Substitutions in a nanobody against a PqqD family protein

A phenylalanine sits on a helix of the target, a PqqD family protein from Lachnospiraceae, in a site that combines helical side chains with a stretch of strand. The starting nanobody meets this site with its CDR2 and CDR3 loops.

The target sequence is: MKRYQLRYAAGTYWLSDTNPEGSVIPRPLELNETATEIWKMLEDGKKTEEIAEIFSEGNEGQKKEIQHDIEQFIDQLRQNNIDI

The starting nanobody is: EVQLVESGGGLVQPGGSLRLSCAASGFTLKGYYMAWFRQAPGKEREGVSGIDMYSGSTYYADSVKGRFTISSDNAKNTVYLQMNSLRPEDTAVYYCARSTPITINLFDPDLMDYWGKGTLVTVSS

Backbone model:
Amino acid sequence: MKRYQLRYAAGTYWLSDTNPEGSVIPRPLELNETATEIWKMLEDGKKTEEIAEIFSEGNEGQKKEIQHDIEQFIDQLRQNNIDI
Amino acid sequence: EVQLVESGGGLVQPGGSLRLSCAASGFTLKGYYMAWFRQAPGKEREGVSGIDMYSGSTYYADSVKGRFTISSDNAKNTVYLQMNSLRPEDTAVYYCARSTPITINLFDPDLMDYWGKGTLVTVSS
């Protein structure tokens, strides 16, 4: 069973830890649609550069901006105890 | 330099309508998350509506669903908030804000990187 699960509820996506360490059940983390798509690619093992290439569609300047945004997203996930 | 300029606020009677505009400069809306917040006197700033400019998905606070519609005009680099069936409790300063398109906690003001100055909406009989 995957530790982190996505669910759609109340018009948006929620990422939850279904097998947390310790006794506290963590609260789900709300994601917008773009973040959800990025999460799925990260979960599949894609690297941030590869994901940025997909989203930039070959535009080199946009690729660098998207890659930076993905790295910030990963940092936010880690701050919320989601380690990928 | 990134700037967000709101307009379209004013005084309106209950049941009326207003359309707010947020003109963006220094960046292209495409590729960002854009949101409307509001702050009534004595209350904390709260999220109203958002639009993921990459995917086109829109989001609404429960209190405004069915009454407010967020949209954009990329040629004008402008985001809109159509507010219908206005109520006295919608009275607030409305702010436009920007964040990355890869967003957690869709209405967390601490995750927004740029804010407009706001436009006042007063709904009063």
């Amino acid at each position: 069973m995957k530790r982190y699960q996505l669910r759609y509820a109340a018009g948006t996506y929620w990422l939850s830890d279904t097998n947390p360490e310790g006794s506290v059940i963590p609260r789900p983390l709300e994601l917008n649609e773009t973040a959800t798509e990025i999460w799925k690619m990260l979960e599949d093992g894609k690297k941030t550069e590869e994901i940025a290439e997909i989203f930039s569609e070959g535009n080199e300047g946009q690729k660098k901006e998207i890659q930076h945004d993905i790295e910030q997203f990963i940092d936010q996930l880690r701050q919320n105890n989601i380690d990928i | 330099e990134v700037q967000l300029v709101e307009s379209g606020g004013g005084l309106v009677q209950p049941g009326g309508s207003l359309r707010l505009s947020c003109a963006a400069s220094g960046f292209t809306l495409k590729g960002y998350y854009m949101a409307w917040f509001r702050q009534a006197p004595g209350k904390e700033r709260e999220g109203v509506s958002g639009i993921d400019m990459y995917s086109g998905s829109t989001y609404y606070a429960d209190s405004v669903k069915g009454r407010f519609t967020i949209s954009s005009d990329n040629a004008k680099n402008t985001v809109y908030l159509q507010m219908n069936s206005l109520r006295p409790e919608d009275t607030a300063v409305y702010y436009c804000a920007r964040s990355t398109p890869i967003t957690i906690n869709l209405f967390d003001p601490d995750l927004m990187d740029y804010w407009g100055k706001g436009t006042l909406v007063t709904v009063s009989s």

Every structure here, like every gain or loss, is a computational estimate rather than a measurement. Residues are numbered sequentially along each chain, without an antibody scheme. Each step alters the baseline, the best design so far, and is compared with it.

The first step changes the binder's Ile104 to Gly. This CDR3 isoleucine rests against the target's Leu29, Leu31, Phe73 and Gln76. The modelled interaction gets much weaker, and no reliable pose emerges. Glycine probably leaves this largely hydrophobic patch uncovered and loosens the loop.

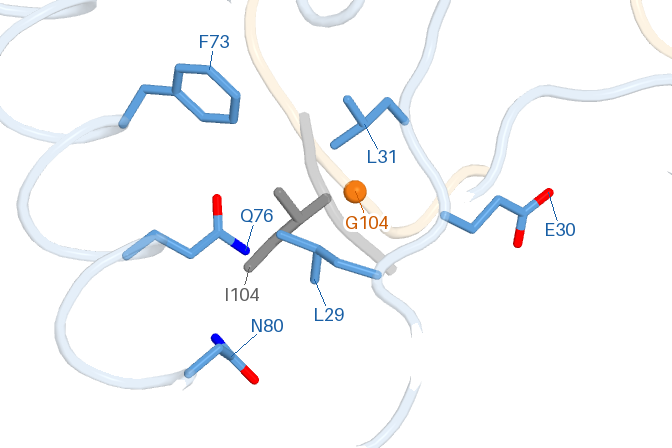
Ile104 to Gly, with the old side chain in gray, the new residue in orange, and target residues including Leu29, Leu31 and Phe73 in blue. Throughout, dashed lines are the polar contacts of just the one model drawn; the text counts only contacts that most of the models share.

Also in CDR3, Ile102 to Val shortens a side chain that touches target residues Ala35, Ile38, Asp69, Ile70 and Phe73. The result is a weaker modelled interaction. Valine no longer reaches Asp69 or Ile70, and binder residues Tyr54 and Thr103 each lose a hydrogen bond. Isoleucine's extra carbon seems to help fill the space between the helices.

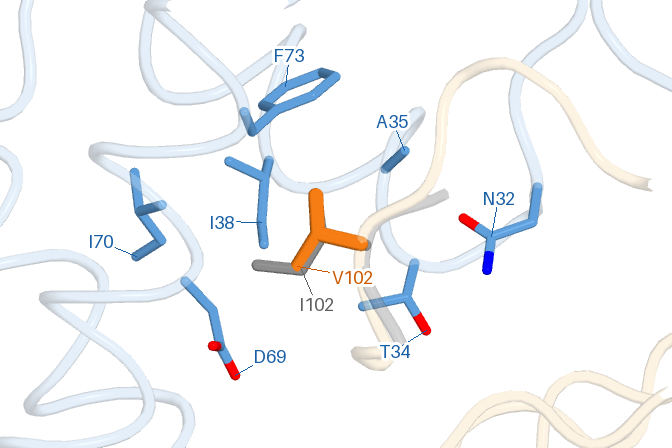
Ile102 to Val among the target's Ala35, Ile38, Asp69, Ile70 and Phe73.

The next step pairs Asp52 to Asn with Ile102 to Thr. Asp52, in CDR2, hydrogen bonds to the side chain and backbone of target Thr34, while Ile102 occupies the pocket just described. The modelled interaction weakens greatly, leaving the binder's placement uncertain. A hydroxyl may suit the mostly nonpolar pocket poorly, though the lost charge could also matter.

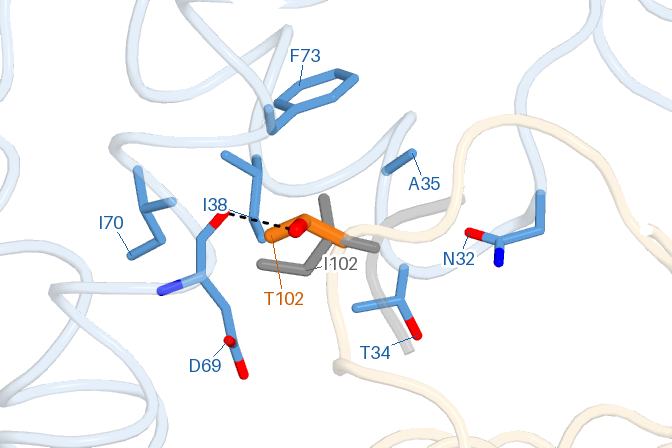
Ile102 to Thr beside target residues Ala35, Ile38 and Phe73.

Tyr54 to Ser comes with Thr103 to Tyr. The CDR2 tyrosine lies against target Phe55 and hydrogen bonds to its backbone, and the CDR3 threonine uses its own backbone to bond with target Asn32. Together they make the modelled interaction weaker, with no dependable pose. Lost aromatic packing and new crowding near Asn32 are both plausible causes.

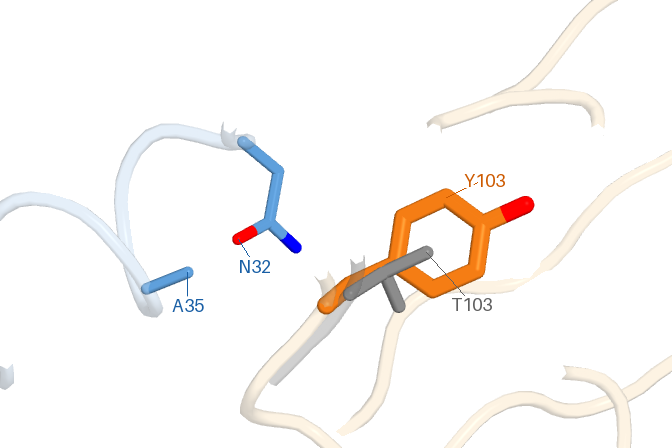
Thr103 to Tyr near the target's Asn32 and Ala35.

Another step combines Ser55 to Asn, at a CDR2 contact with target Glu33, and Ile104 to Pro, on the patch around target Leu29 and Phe73. The modelled interaction is far weaker, and the binder cannot be placed with confidence. Proline may distort the loop and cover less of the patch, but its effect is not isolated.

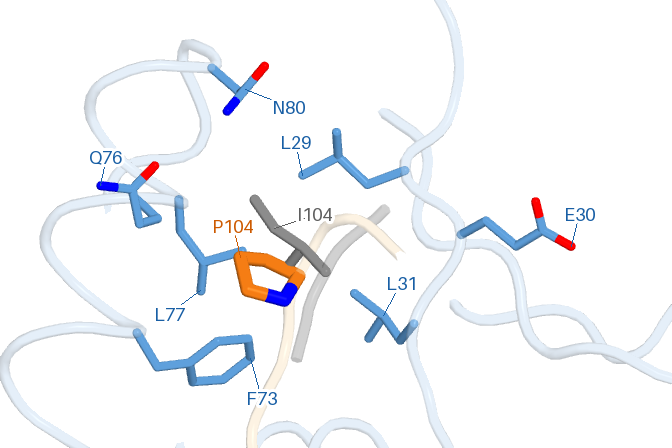
Ile104 to Pro facing target residues Leu29, Leu31, Phe73 and Leu77.

Three CDR3 substitutions follow together: Pro101 to Val, Ile102 to Val and Ile104 to Gly. The proline's backbone hydrogen bonds to target Asn32, and both isoleucines touch target Phe73. This makes the modelled interaction much weaker and yields no trustworthy pose. Each isoleucine substitution is already unfavorable alone, so little can be inferred about the proline.

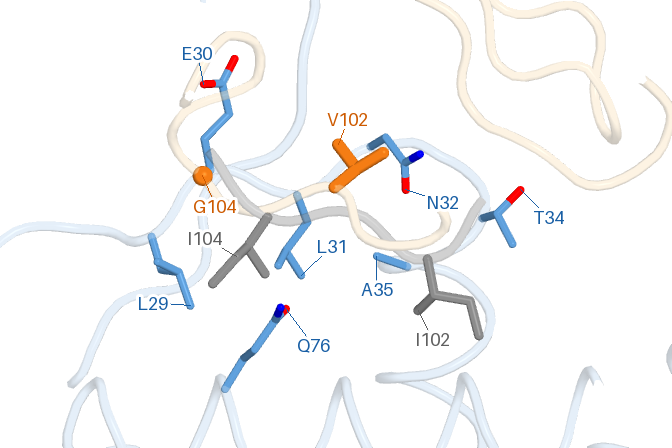
Ile102 to Val and Ile104 to Gly, overlaid on the baseline pose, near target Leu29, Leu31, Asn32 and Ala35.

Still working from the starting design, the next step changes Tyr54 to Arg, Thr103 to Val and Asn105 to Gly. Tyr54 contacts target Phe55, while the other two pair backbone to backbone with target Asn32 and Glu30, respectively. The modelled interaction gets stronger, and all three substitutions enter the baseline.

Arg54 stays against Phe55, touches and hydrogen bonds to target Thr34, and forms a salt bridge with target Glu37. Val103 and Gly105 preserve the backbone pairing, and the valine adds packing against Asn32. Binder Ile104 now reaches target Leu77, although the tyrosine's hydrogen bond is gone, as is one from binder Ser57 to target Glu33. Charge pairing and closer packing may both help, but no single substitution can take the credit.

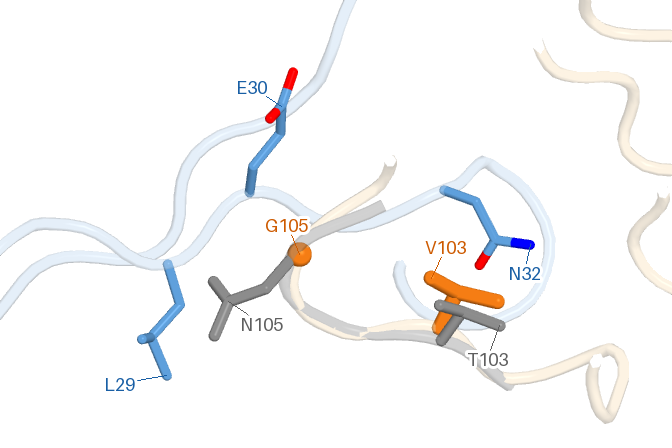
Thr103 to Val and Asn105 to Gly alongside the target's Leu29, Glu30 and Asn32.

Ile104 to Met then replaces the binder side chain lying on target Leu29, Leu31, Phe73, Gln76 and Leu77. A stronger modelled interaction results, and methionine is carried forward. It touches the same residues, so the contacts alone do not explain the gain. Its longer, flexible chain may simply fit the patch more comfortably.

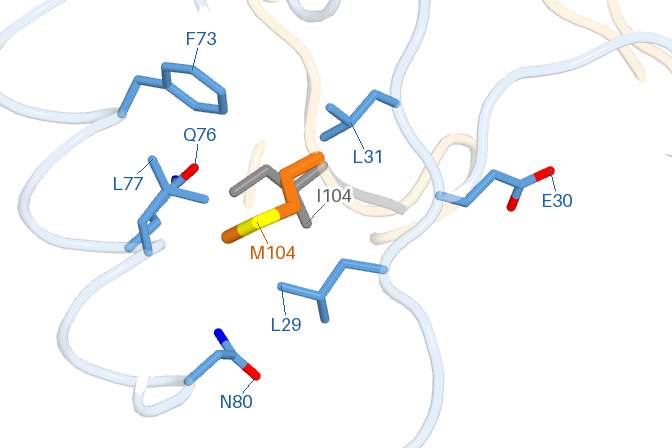
Ile104 to Met against target residues Leu29, Leu31, Phe73, Gln76 and Leu77.

Thr100 to Leu alters a CDR3 residue that sits against target Asp69. The modelled interaction becomes far weaker. Leucine contacts target Gln72 instead, which suggests that a larger, wholly nonpolar side chain is poorly accommodated beside the aspartate.

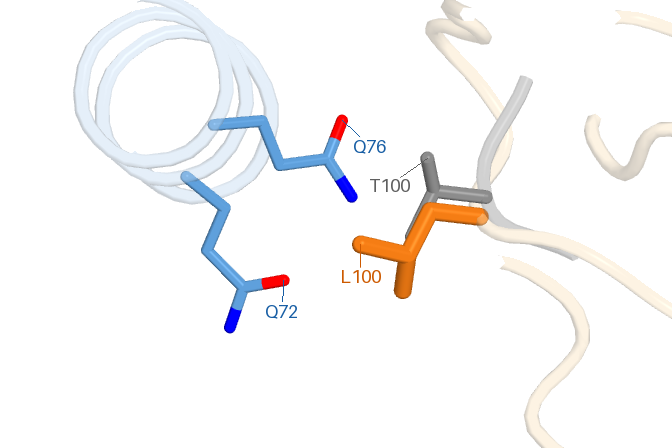
Thr100 to Leu near target Gln72 and Gln76, with the baseline binder overlaid on the new pose.

Ile102 to Val is now tried on the updated baseline, where the isoleucine has its original neighbors between the target's helices. Again the modelled interaction weakens. Valine keeps target Ala35, Ile38 and Phe73 but loses Asp69 and Ile70, so the preference for the longer side chain appears to survive changes around it.

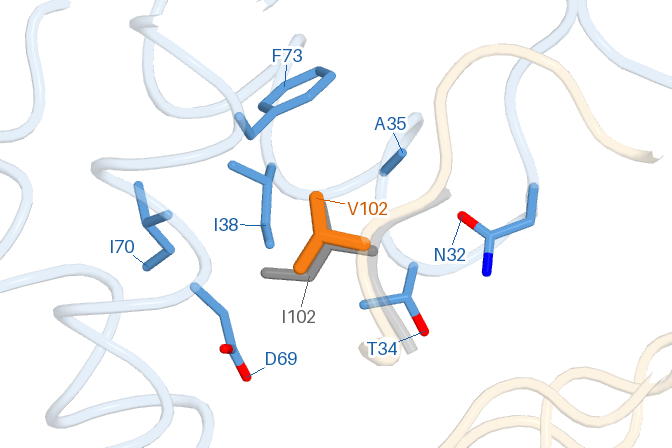
Ile102 to Val with the target's Ala35, Ile38, Asp69, Ile70 and Phe73.

The following step joins Gly31 to Ile, in CDR1, with Leu111 to Ile, in CDR3. The glycine has no lasting contact with the target, and the leucine only grazes target Gln76. The modelled interaction strengthens, and both substitutions join the baseline. Ile31 rests on target Gln62, while Ile111 remains marginal. Hydrogen bonds also appear from binder Tyr32 to target Glu65 and from the backbone of binder Leu106 to target Glu30. Drawing CDR1 into the interface is a likely explanation, though neither substitution is tested alone.

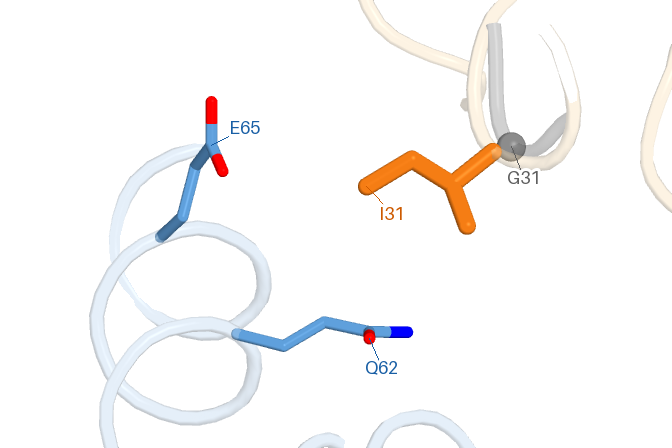
Gly31 to Ile near target residues Gln62 and Glu65.

Pro101 to Val and Ile102 to Val next change the binder's backbone partner of target Asn32 and its neighbor in the helical pocket. The modelled interaction gets much weaker. The Val101 backbone bonds to target Asn32 and Asp69, but Val102 retains only Ala35 and Phe73. Binder residues Ile31, Tyr32 and Asp52 gain contacts as Tyr59 and Leu106 lose some. Proline's rigidity may help seat the loop, and the added hydrogen bonds apparently cannot offset the losses.

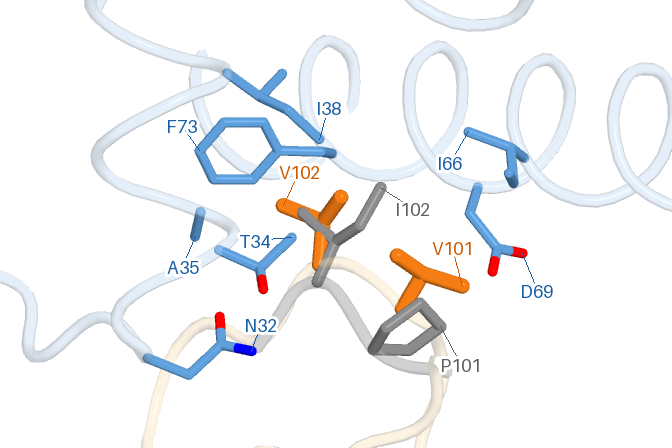
Pro101 to Val and Ile102 to Val among target Asn32, Ala35, Asp69 and Phe73.

Thr100 to Val, Pro101 to Arg and Val103 to Thr are made together in CDR3. Thr100 touches target Asp69, and the other two engage target Asn32. The outcome is a far weaker modelled interaction, without a credible pose. Exchanging a compact ring for a long, charged chain might disrupt the loop, but any of the three could contribute.

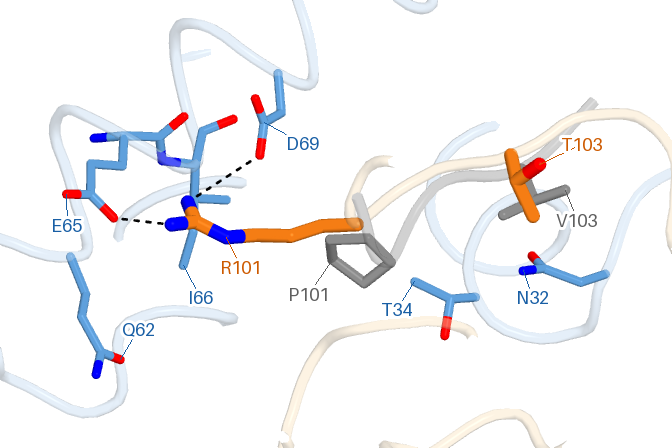
Pro101 to Arg and Val103 to Thr near the target's Asn32, Thr34, Ile66 and Asp69.

A further step makes Ile102 to Val, Val103 to Ile and Leu106 to His. Ile102 fills the helical pocket, Val103 lies along target Asn32, and Leu106 touches target Thr12, Glu30 and Asn32. The modelled interaction weakens sharply, and the pose is unresolved. The loss exceeds that seen with Ile102 to Val alone, hinting that added bulk or polarity along the strand is also costly.

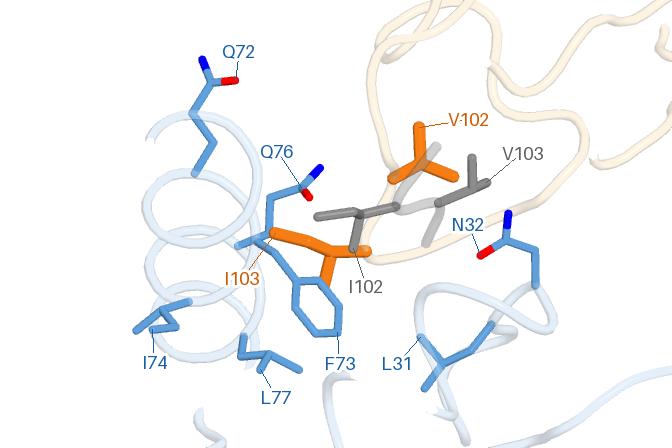
Ile102 to Val and Val103 to Ile, overlaid on the baseline pose, near target Leu31, Asn32 and Phe73.

Asp52 to Asn is then paired with Thr100 to Pro. In this baseline the binder's aspartate hydrogen bonds to target Asn32 and Thr34, and its threonine meets target Asp69. The pair leaves the modelled interaction much weaker, with no reliable placement. Asparagine trades a hydrogen bond acceptor for a donor, and proline restricts the backbone, so either could be responsible.

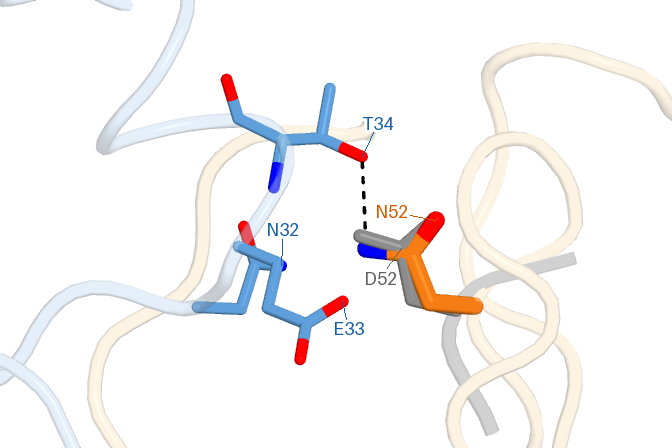
Asp52 to Asn beside target residues Asn32, Glu33 and Thr34.

Ile102 to Val with Met104 to Gly changes both binder side chains that touch target Phe73, one in the pocket and one on the leucine patch. The modelled interaction gets far weaker. The binder shifts, leaving Val102 against target Asn32 and Gly104 paired with the backbone of target Glu30, while CDR1 moves to target Phe55 and Asp69. The two larger side chains probably hold the loop in register.

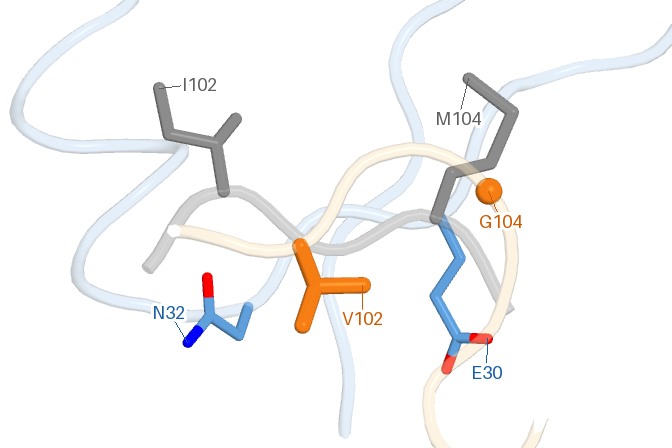
Ile102 to Val and Met104 to Gly near target Glu30 and Asn32, with the baseline binder overlaid on the new pose.

The best design overall carries Gly31 to Ile, Tyr54 to Arg, Thr103 to Val, Ile104 to Met, Asn105 to Gly and Leu111 to Ile. Its modelled interaction is much stronger than the starting design's, and its interface is predicted with moderate confidence.

Its sequence is: EVQLVESGGGLVQPGGSLRLSCAASGFTLKIYYMAWFRQAPGKEREGVSGIDMRSGSTYYADSVKGRFTISSDNAKNTVYLQMNSLRPEDTAVYYCARSTPIVMGLFDPDIMDYWGKGTLVTVSS

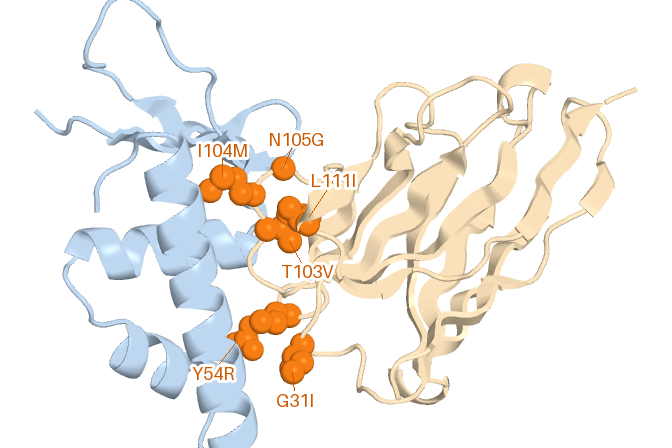
The whole final complex, with the target in pale blue, the binder in pale orange and side chains that differ from the start as orange spheres.

Against this target, the predictions favor two hydrophobic binder side chains around target Phe73: isoleucine at 102 between the helices, and methionine, ahead of isoleucine, at 104 on the leucine patch. They also favor a CDR3 backbone that bonds to target Glu30 and Asn32, as it does with Pro101, Val103, Gly105 and Leu106, and a small residue such as threonine at 100.

Around that core, the favored binder keeps Asp52 bonded to target Thr34 and brings Ile31 and Tyr32 to target Gln62 and Glu65. Its Arg54 lies against target Phe55, although the earlier salt bridge is absent from the final model. The predictions argue against shortening 102, stripping the side chain from 104 or placing leucine at 100, and, less directly because they are only changed in combinations, against replacing Pro101 or Asp52.